Designing a minibinder against a DUF4440 domain-containing protein

The target is a DUF4440 domain-containing protein from unclassified Gemmatimonadota.

Target sequence: MKPLPWLAACCVLAAPSLRAQTPEDEVLAVVRRVFDGMRAGDSAMARSAFDASARLVGVSTDSAGNPRVSLADIGQFLAAVGRPRADVWDERIWDTEVRVDGGLASVWTKYAFYRGEQFSHCGVDVFELVRRPDGWKIVHLADTRRTTNCWTAPK

Starting binder sequence: MNVNKILYEYAKPELKELAKEIKENPGLADDEEVRRELGEHARLFAKAYRNYFDDPGAAAVLREIERLADEAEGDAEVAFKLIEKLEAFDIKD

Co-folded model of the target and the binder:
């Protein structure tokens, strides 16, 4: 006589909850994709983060102490990202603030830029992004730059 | 990231190396790809310098560098003139 069949326990295993990405997470990921493209020498990756209309603006102080505003050529920048070079372009950010209102976002962050291990400059980056059908895109990047009075990056 | 500072710091050592290679082996200036590389880096350097430095006195020299960069792509003799101009301006040690 065979033993009674084992009763199958109905185990309902809950699928692990995946946290939904917030708009702020998506926006910051786009900003980080620029830096990842720079580190990898991947011009297409860096380009994918920018809107076609994007402007790059530097803010500095001239020798008389007056504010100076300059534009950079985004096409030359993106082409240079893809060229071979000895030193990795490494931008590090911290104390980052992300704000989102519908299809508009801003990212304010401290930064330091390194060529390989060599310190180049520090300052603040300010990104303005817009939501396009294919994702968030940078329409402006403004920065300050200096080589002294830099914040200490967190370890 | 200040793009003009990044581009200046990239272009200057690239130009110094290209100029050194061409001066050590002048036959390289006969290669169209070599002249194109020289011209591209020279234009990048001049634009980045103009936008990164507050140096209005350099404007005429930077325009001449850009003109020579365009002409050098088609003319090996102009490539040597471009190298001389760059070294007199900023890239010579």
């Amino acid at each position: 006589m065979k033993p009674l069949p084992w009763l199958a326990a109905c185990c309902v295993l809950a699928a692990p909850s995946l946290r939904a990405q917030t708009p702020e997470d998506e926006v910051l990921a786009v900003v980080r994709r620029v830096f990842d493209g720079m580190r990898a020498g991947d011009s297409a990756m860096a380009r994918s983060a920018f809107d076609a209309s994007a402007r790059l603006v530097g803010v500095s102080t001239d020798s008389a102490g007056n504010p100076r505003v300059s534009l950079a050529d985004i096409g030359q920048f993106l082409a240079a990202v893809g060229r071979p070079r000895a030193d990795v372009w490494d931008e590090r950010i911290w104390d980052t603030e992300v704000r989102v209102d519908g299809g508009l976002a801003s990212v304010w962050t401290k930064y330091a830029f390194y060529r390989g291990e060599q310190f180049s400059h520090c300052g603040v980056d300010v990104f303005e992004l817009v939501r396009r059908p294919d994702g968030w895109k940078i329409v402006h990047l403004a920065d300050t730059r200096r080589t002294t009075n830099c914040w200490t990056a967190p370890k | 990231m200040n793009v003009n500072k990044i581009l200046y710091e990239y272009a200057k050592p690239e130009l110094k190396e290209l100029a050194k290679e061409i001066k050590e082996n002048p036959g390289l200036a006969d290669d169209e790809e070599v002249r194109r590389e020289l011209g591209e880096h020279a234009r990048l350097f001049a634009k980045a310098y103009r936008n990164y430095f507050d140096d209005p006195g350099a404007a005429a020299v930077l325009r001449e560098i850009e003109r020579l960069a365009d002409e050098a792509e088609g003319d090996a003799e102009v490539a040597f003139k471009l190298i001389e101009k760059l070294e007199a301006f900023d890239i010579k040690d």

All structures and binding changes described here are computed predictions, not measurements.

Design 1. N4D+P13E alters the binder's first helix, where Asn4 rests on target Ala72 and hydrogen-bonds to the Leu71 backbone, while Pro13 has no steady partner. Relative to the starting binder, the pair strengthens the predicted interaction and becomes the current lead. Asp4 hydrogen-bonds to target Ser70 and forms a salt bridge with Arg145, and Glu13 grazes Arg83. Acids suit these arginines, and removing proline may steady the helix, but either substitution could be responsible.

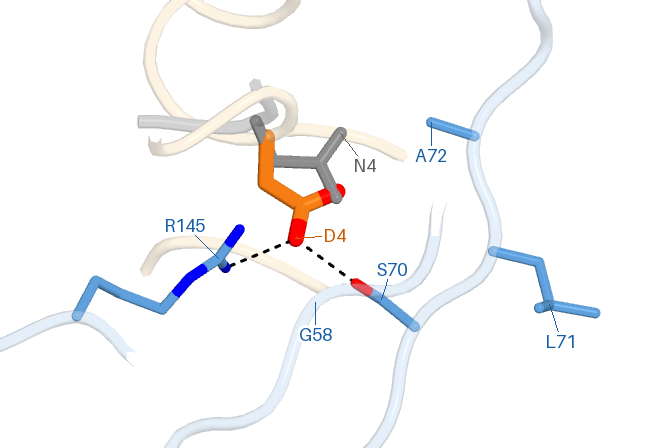
N4D beside target Ser70, Leu71, Ala72 and Arg145, with the old side chain gray, the new one orange and the target's residues blue. Here and below, any dashes link polar atoms that lie close in one sampled model; the text counts only contacts that most of the models share.

Design 2. D4E+Y10F lengthens the acid that pairs with target Arg145 and removes the hydroxyl from binder Tyr10, which lies against target Ala79, Ala80 and Arg83. Computationally, this design binds far less well than the current lead. Phe10 keeps the same neighbors, but Glu4 merely rests on Ser70, without the hydrogen bond or salt bridge. The site may fit only a shorter acid, though the missing hydroxyl could matter too.

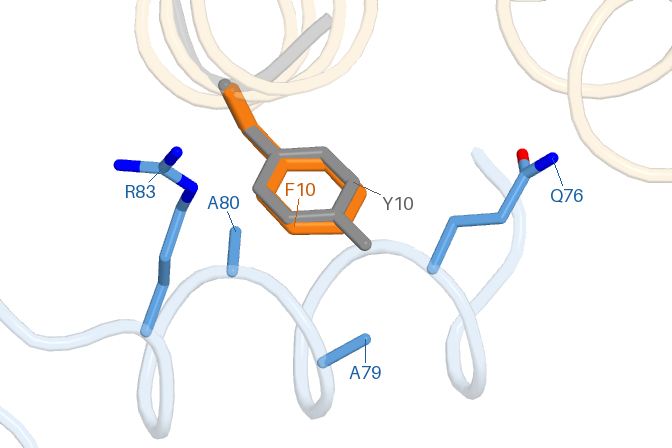
Y10F with target Gln76, Ala79, Ala80 and Arg83.

Design 3. M1F+N2P+K5I+K47E mostly changes the binder's N-terminus. Met1 sits among target Met38, Phe77 and Leu141, Asn2 hydrogen-bonds to Arg145 and His121, and Lys5 brushes Arg115. In the third helix, Lys47 bonds to the target's Leu71 backbone. Predicted affinity goes down. The pose shifts as Phe1 reaches more hydrophobic residues and Pro2 and Ile5 settle on target Trp89 and Phe113. Binder Val3 leaves its usual patch and Glu47 finds no partner, so the new packing may not repay what it displaces.

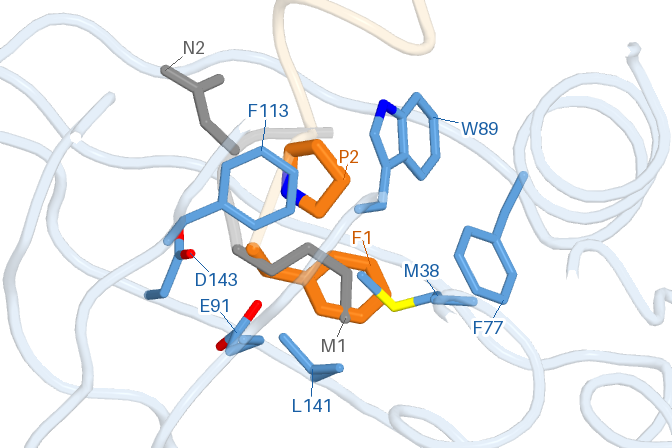
M1F and N2P among target Met38, Phe77, Trp89, Phe113 and Leu141.

Design 4. D4E+E9D+E14Q+L44Q changes three binder acids, paired respectively with target Arg145, Arg115 and Arg83, and a leucine resting on target Gln76. Predicted affinity falls far below that of the current lead. No reliable binding pose emerges, so there are no new contacts to read. Disturbing several salt bridges at once is a plausible cause, and D4E is again involved.

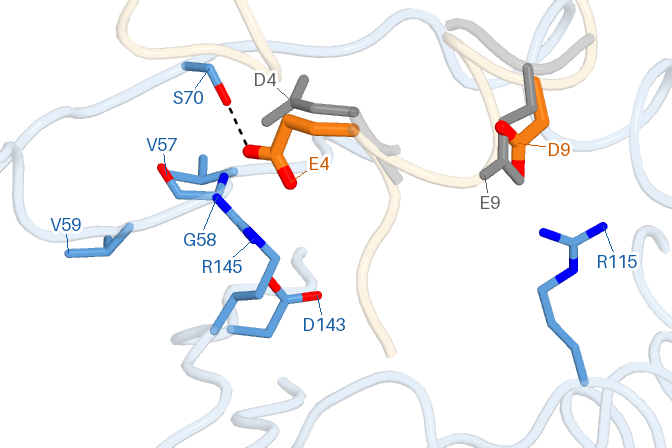
D4E and E9D with target Ser70, Arg115 and Arg145.

Design 5. In K5M+E13F+K47S+R63K, binder Lys5 and Glu13 touch the target only lightly, Lys47 bonds to its Leu71 backbone, and Arg63 has no steady contact. The computed verdict is reduced binding. Met5 reaches target Trp89 and Phe113, and Phe13 lies on Arg83 and Pro84. However, Ser47 loses the backbone bond and binder Val3 slips off target Phe77, which may outweigh those additions.

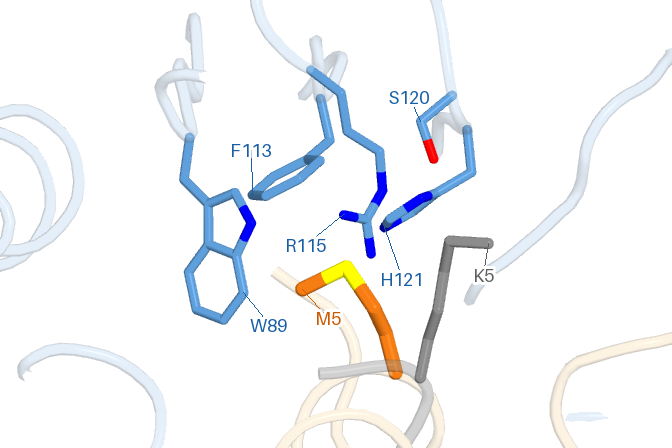
K5M near target Trp89, Phe113, Arg115 and His121.

Design 6. E17D+D54L shortens a binder acid paired with target Arg83 and replaces a loop aspartate that hydrogen-bonds to target Ser63 beside Asp62. The pair is predicted to make the binder bind better, and this becomes the current lead. Asp17 keeps the salt bridge, while Leu54 rests against target Asp62 and Arg68. Although the binder gives up backbone bonds to Arg68, removing a negative charge next to Asp62 may more than compensate.

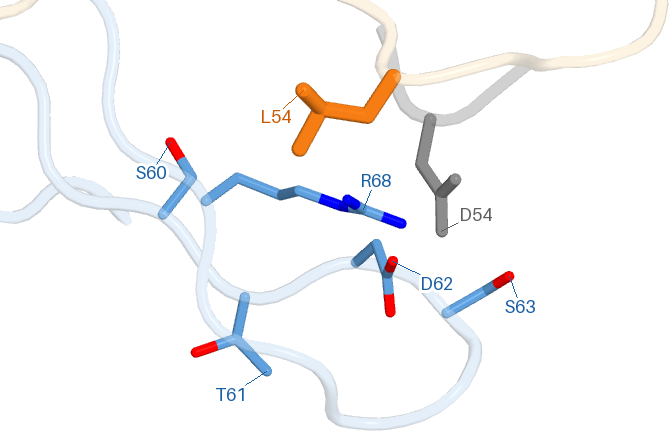
D54L beside target Asp62, Ser63 and Arg68.

Design 7. N2G+E14M removes the binder asparagine that contacts target His121 and Arg145, along with a glutamate paired with Arg83. The modelled interaction is about as strong as that of the current lead, which stays in place. Gly2 makes backbone bonds to target Tyr111 and Asp143, and Met14 still lies on Arg83. Binder Asp4 also loses its Arg145 salt bridge, suggesting that rearranged contacts can make up for that pairing.

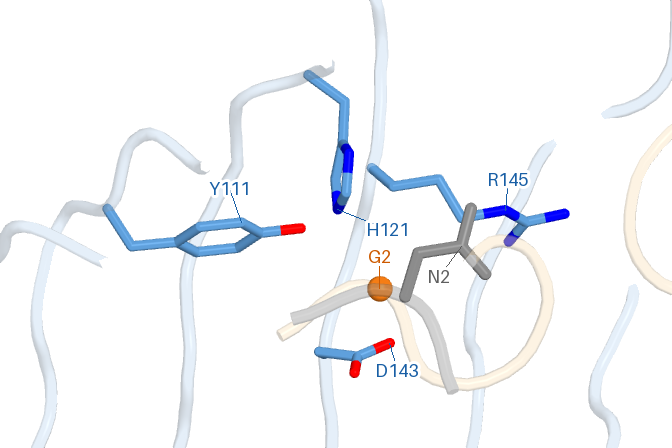
N2G with target Tyr111, His121, Asp143 and Arg145.

Design 8. D4L+E13Y replaces binder Asp4, the partner of target Ser70 and Arg145, and Glu13, at the edge of Arg83. Computationally, this design compares very unfavorably with the current lead, and it yields no trustworthy pose. Leucine can neither hydrogen-bond through its side chain nor balance an arginine's charge, so it probably suits this polar site poorly. Tyr13 may share the blame.

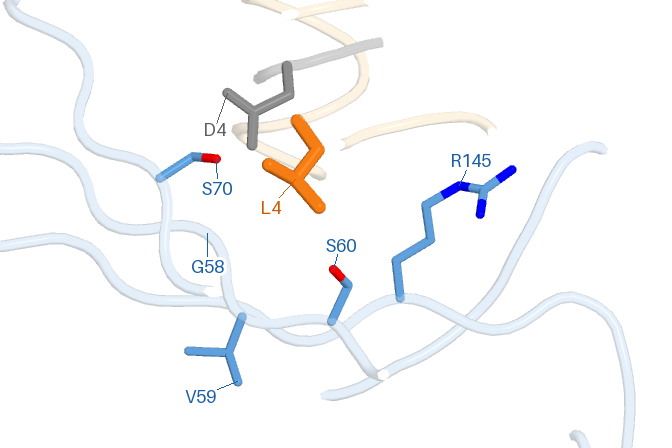
D4L near target Ser60, Ser70 and Arg145.

Design 9. V3F+E14W puts aromatics in place of binder Val3, which sits on target Leu56, Ala72 and Phe77, and Glu14, which pairs with Arg83. Predicted affinity stays roughly flat, so neither is kept. Phe3 holds the same patch and extends to target Leu141 and Asp143, while binder Met1 loses Leu141. Trp14 rests on Arg83 without a salt bridge. The larger side chains seem to trade one contact for another.

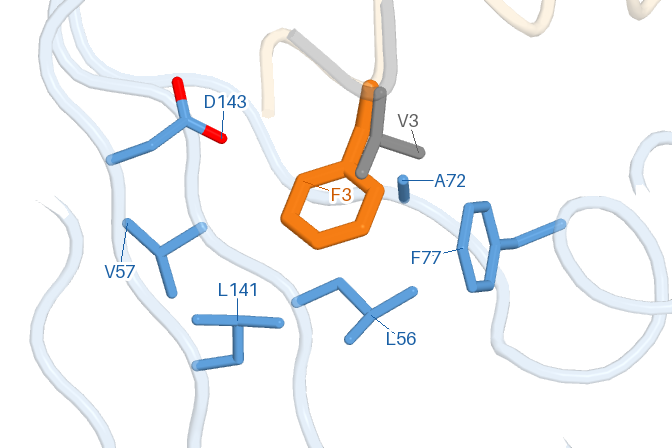
V3F among target Leu56, Ala72, Phe77 and Leu141.

Design 10. E13T+K47H changes the binder glutamate that grazes target Arg83 and the lysine bonded to the Leu71 backbone. Predicted affinity stands below that of the current lead. His47 preserves the hydrogen bond and Thr13 rests on Arg83, so the contacts do not explain the drop. Lost charges or threonine's weaker preference for helices might contribute.

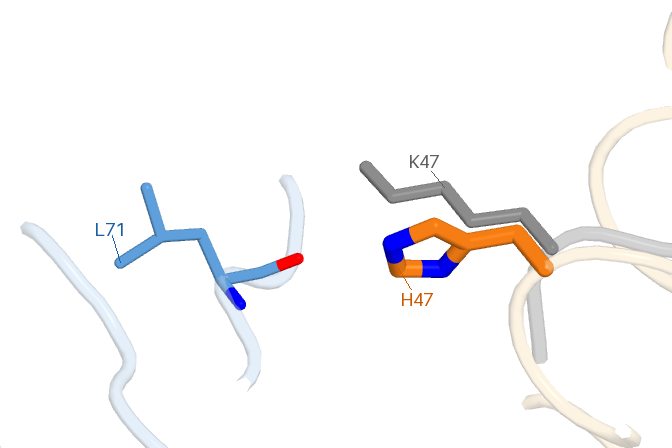
K47H beside target Leu71.

Design 11. N2D+I6Q+Y10N+L54V spans the interface. Binder Asn2 contacts target His121 and Arg145, Ile6 nestles among Phe77, Trp89 and Phe113, Tyr10 covers Ala79, Ala80 and Arg83, and Leu54 meets Asp62 and Arg68. The verdict is sharply reduced predicted binding, with no dependable pose. Putting polar amides at positions 6 and 10 likely undermines the helix's hydrophobic grip, though neither is tested alone.

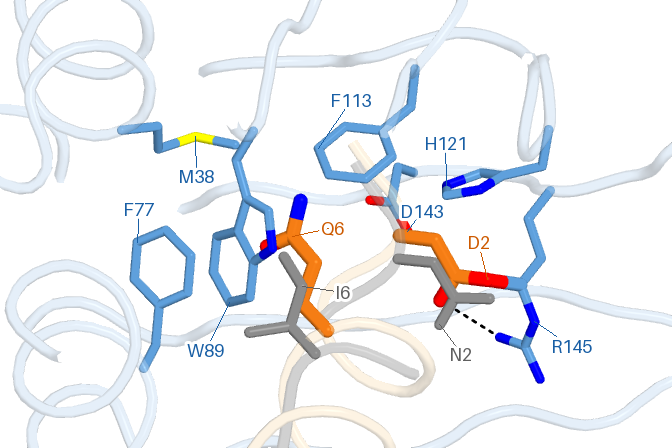
N2D and I6Q with target Phe77, Trp89, Phe113, His121 and Arg145.

Design 12. M1L+N2D+K5M+N51D starts with binder Met1 in its hydrophobic pocket, Asn2 bonded to target Arg145, Lys5 near the like charge of target Arg115, and Asn51 on target Ser70. The modelled binder binds better and becomes the current lead. Leu1 retains most of the packing and the same backbone bonds, Asp2 forms a salt bridge with Arg145, Met5 lies on target Phe113 and His121, and Asp51 stays on Ser70. Better charge matching is a likely reason. N2D and K5M each appeared in a weaker design earlier, which shows how companion substitutions can obscure an effect.

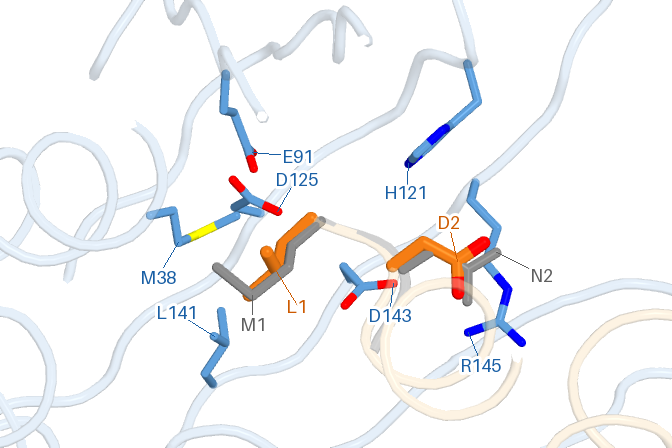
M1L and N2D with target Met38, Glu91, His121, Leu141 and Arg145.

Design 13. E13V+K47N replaces binder Glu13, now resting on target Arg83, and Lys47, still bonded to the Leu71 backbone. Relative to the current lead, the predicted interaction is weaker. Val13 only skims Arg83 and Asn47 has no steady partner. Binder Val3 and Ile6 also lose target Phe77 and Phe113 respectively, hinting that the effect spreads along the helix.

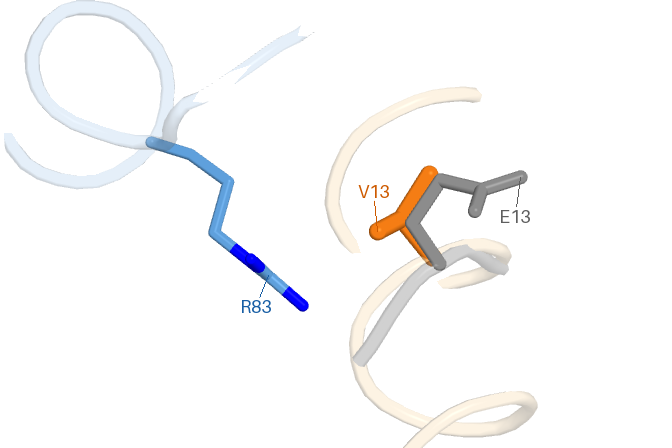
E13V beside target Arg83.

Design 14. E14Y+D17S+L44F+Y52M replaces the binder acids that form salt bridges with target Arg83, the leucine on target Gln76, and a tyrosine without steady contacts. Computationally, it binds much more weakly than the current lead. Tyr14 and Ser17 let go of the target, while Phe44 and Met52 only brush Gln76 and Arg145. Designs 7 and 9 tolerated losing Glu14, so removing both acids may be the problem, although contacts elsewhere loosen too.

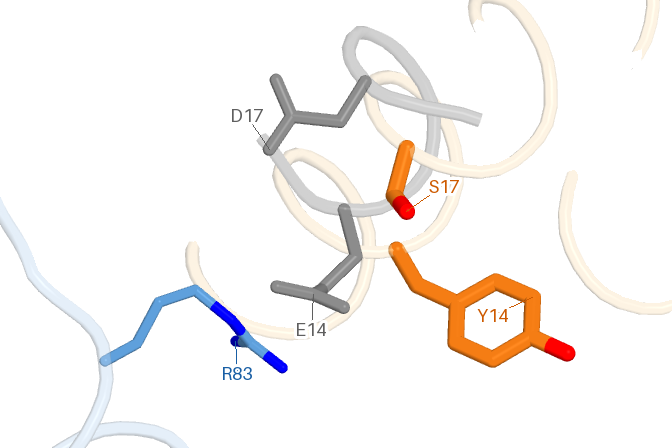
E14Y and D17S around target Arg83.

Design 15. Y10D+E13S+K47M+L54Y changes binder Tyr10 and Glu13, both on target Arg83, Lys47 at the Leu71 backbone, and Leu54 against Asp62 and Arg68. Predicted affinity drops steeply. Asp10 gains a salt bridge to Arg83 and Tyr54 a hydrogen bond to target Ser60. But Asp10 no longer reaches Ala79, Ser13 and Met47 disengage, and binder Asp17 loses its own bridge. The new polar bonds apparently cannot cover these losses.

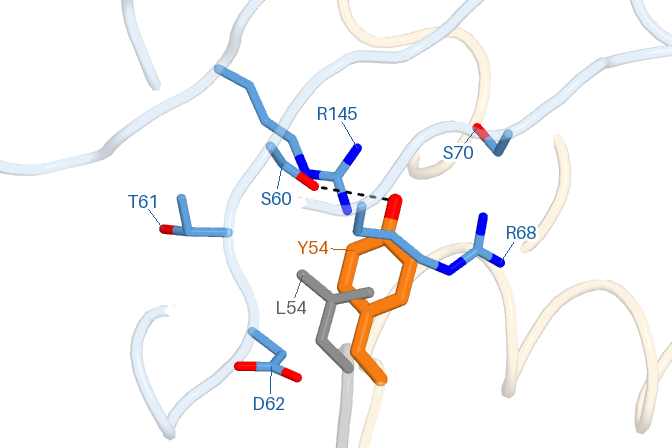
L54Y with target Ser60, Asp62 and Arg68.

Design 16. D2E+L7M+E9I+L44F alters the binder acids paired with target Arg145 and Arg115, and two leucines on target Gln76. Predicted affinity ends up below that of the current lead. Met7 spreads onto target Ala72 and Phe77, Ile9 meets Trp89, and Phe44 stays on Gln76. Neither Glu2 nor Ile9 keeps its salt bridge, which plausibly costs more than the added packing returns.

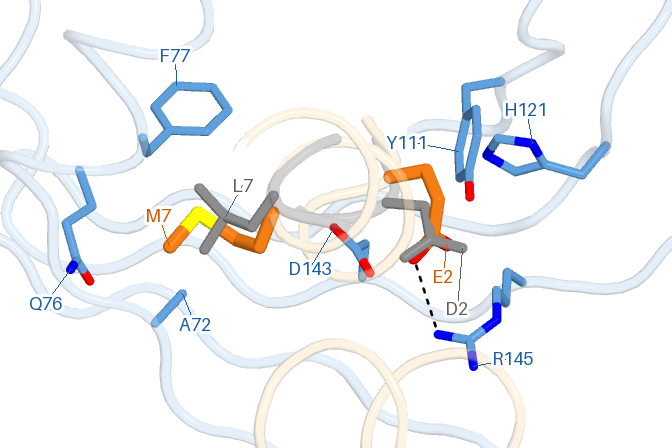
D2E and L7M with target Ala72, Gln76, Phe77, His121 and Arg145.

The best overall is design 12, which carries M1L+N2D+N4D+K5M+P13E+E17D+N51D+D54L. It has a confidently modelled interface and is predicted to bind far better than the starting binder.

Final sequence: LDVDMILYEYAKEELKDLAKEIKENPGLADDEEVRRELGEHARLFAKAYRDYFLDPGAAAVLREIERLADEAEGDAEVAFKLIEKLEAFDIKD

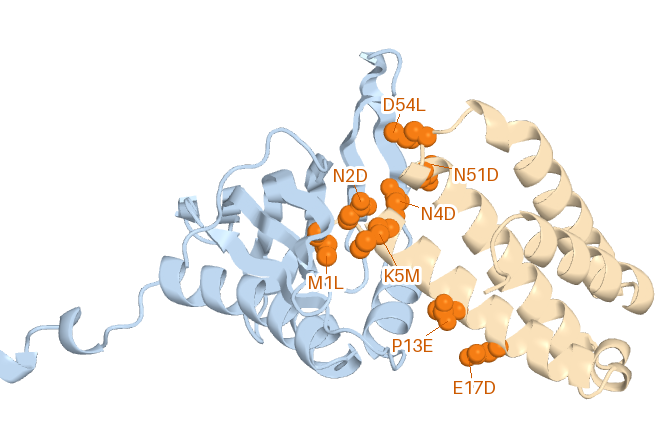
The final complex, with the target pale blue, the binder pale orange and the side chains that differ from the start as orange spheres.

The predictions favor a binder whose N-terminus and first helix fill the target's hydrophobic surface. Leu1 sits by target Met38, Phe77 and Leu141, with its backbone bonded to Glu91, Tyr111 and Asp125. Val3 covers target Leu56, Ala72 and Phe77, while Met5 and Ile6 meet the aromatic patch around Phe113. Tyr10 lies over target Ala79 and Ala80, and binder leucines 7 and 44 rest on Gln76.

Around that core, the predictions favor acids facing the target's arginines: short aspartates at binder positions 2 and 4 for Arg145, Glu9 for Arg115, and Glu13, Glu14 and Asp17 around Arg83, with position 14 the most forgiving. They also favor Lys47 at the target's Leu71 backbone and an uncharged leucine at position 54 beside target Asp62.

They disfavor polar replacements in the core, stripping several acids at once, and trading salt bridges for bulk. Every design that replaces Asp4, Tyr10, Glu13 or Lys47 is predicted to be weaker, although these substitutions always come with others, so their individual importance remains an inference.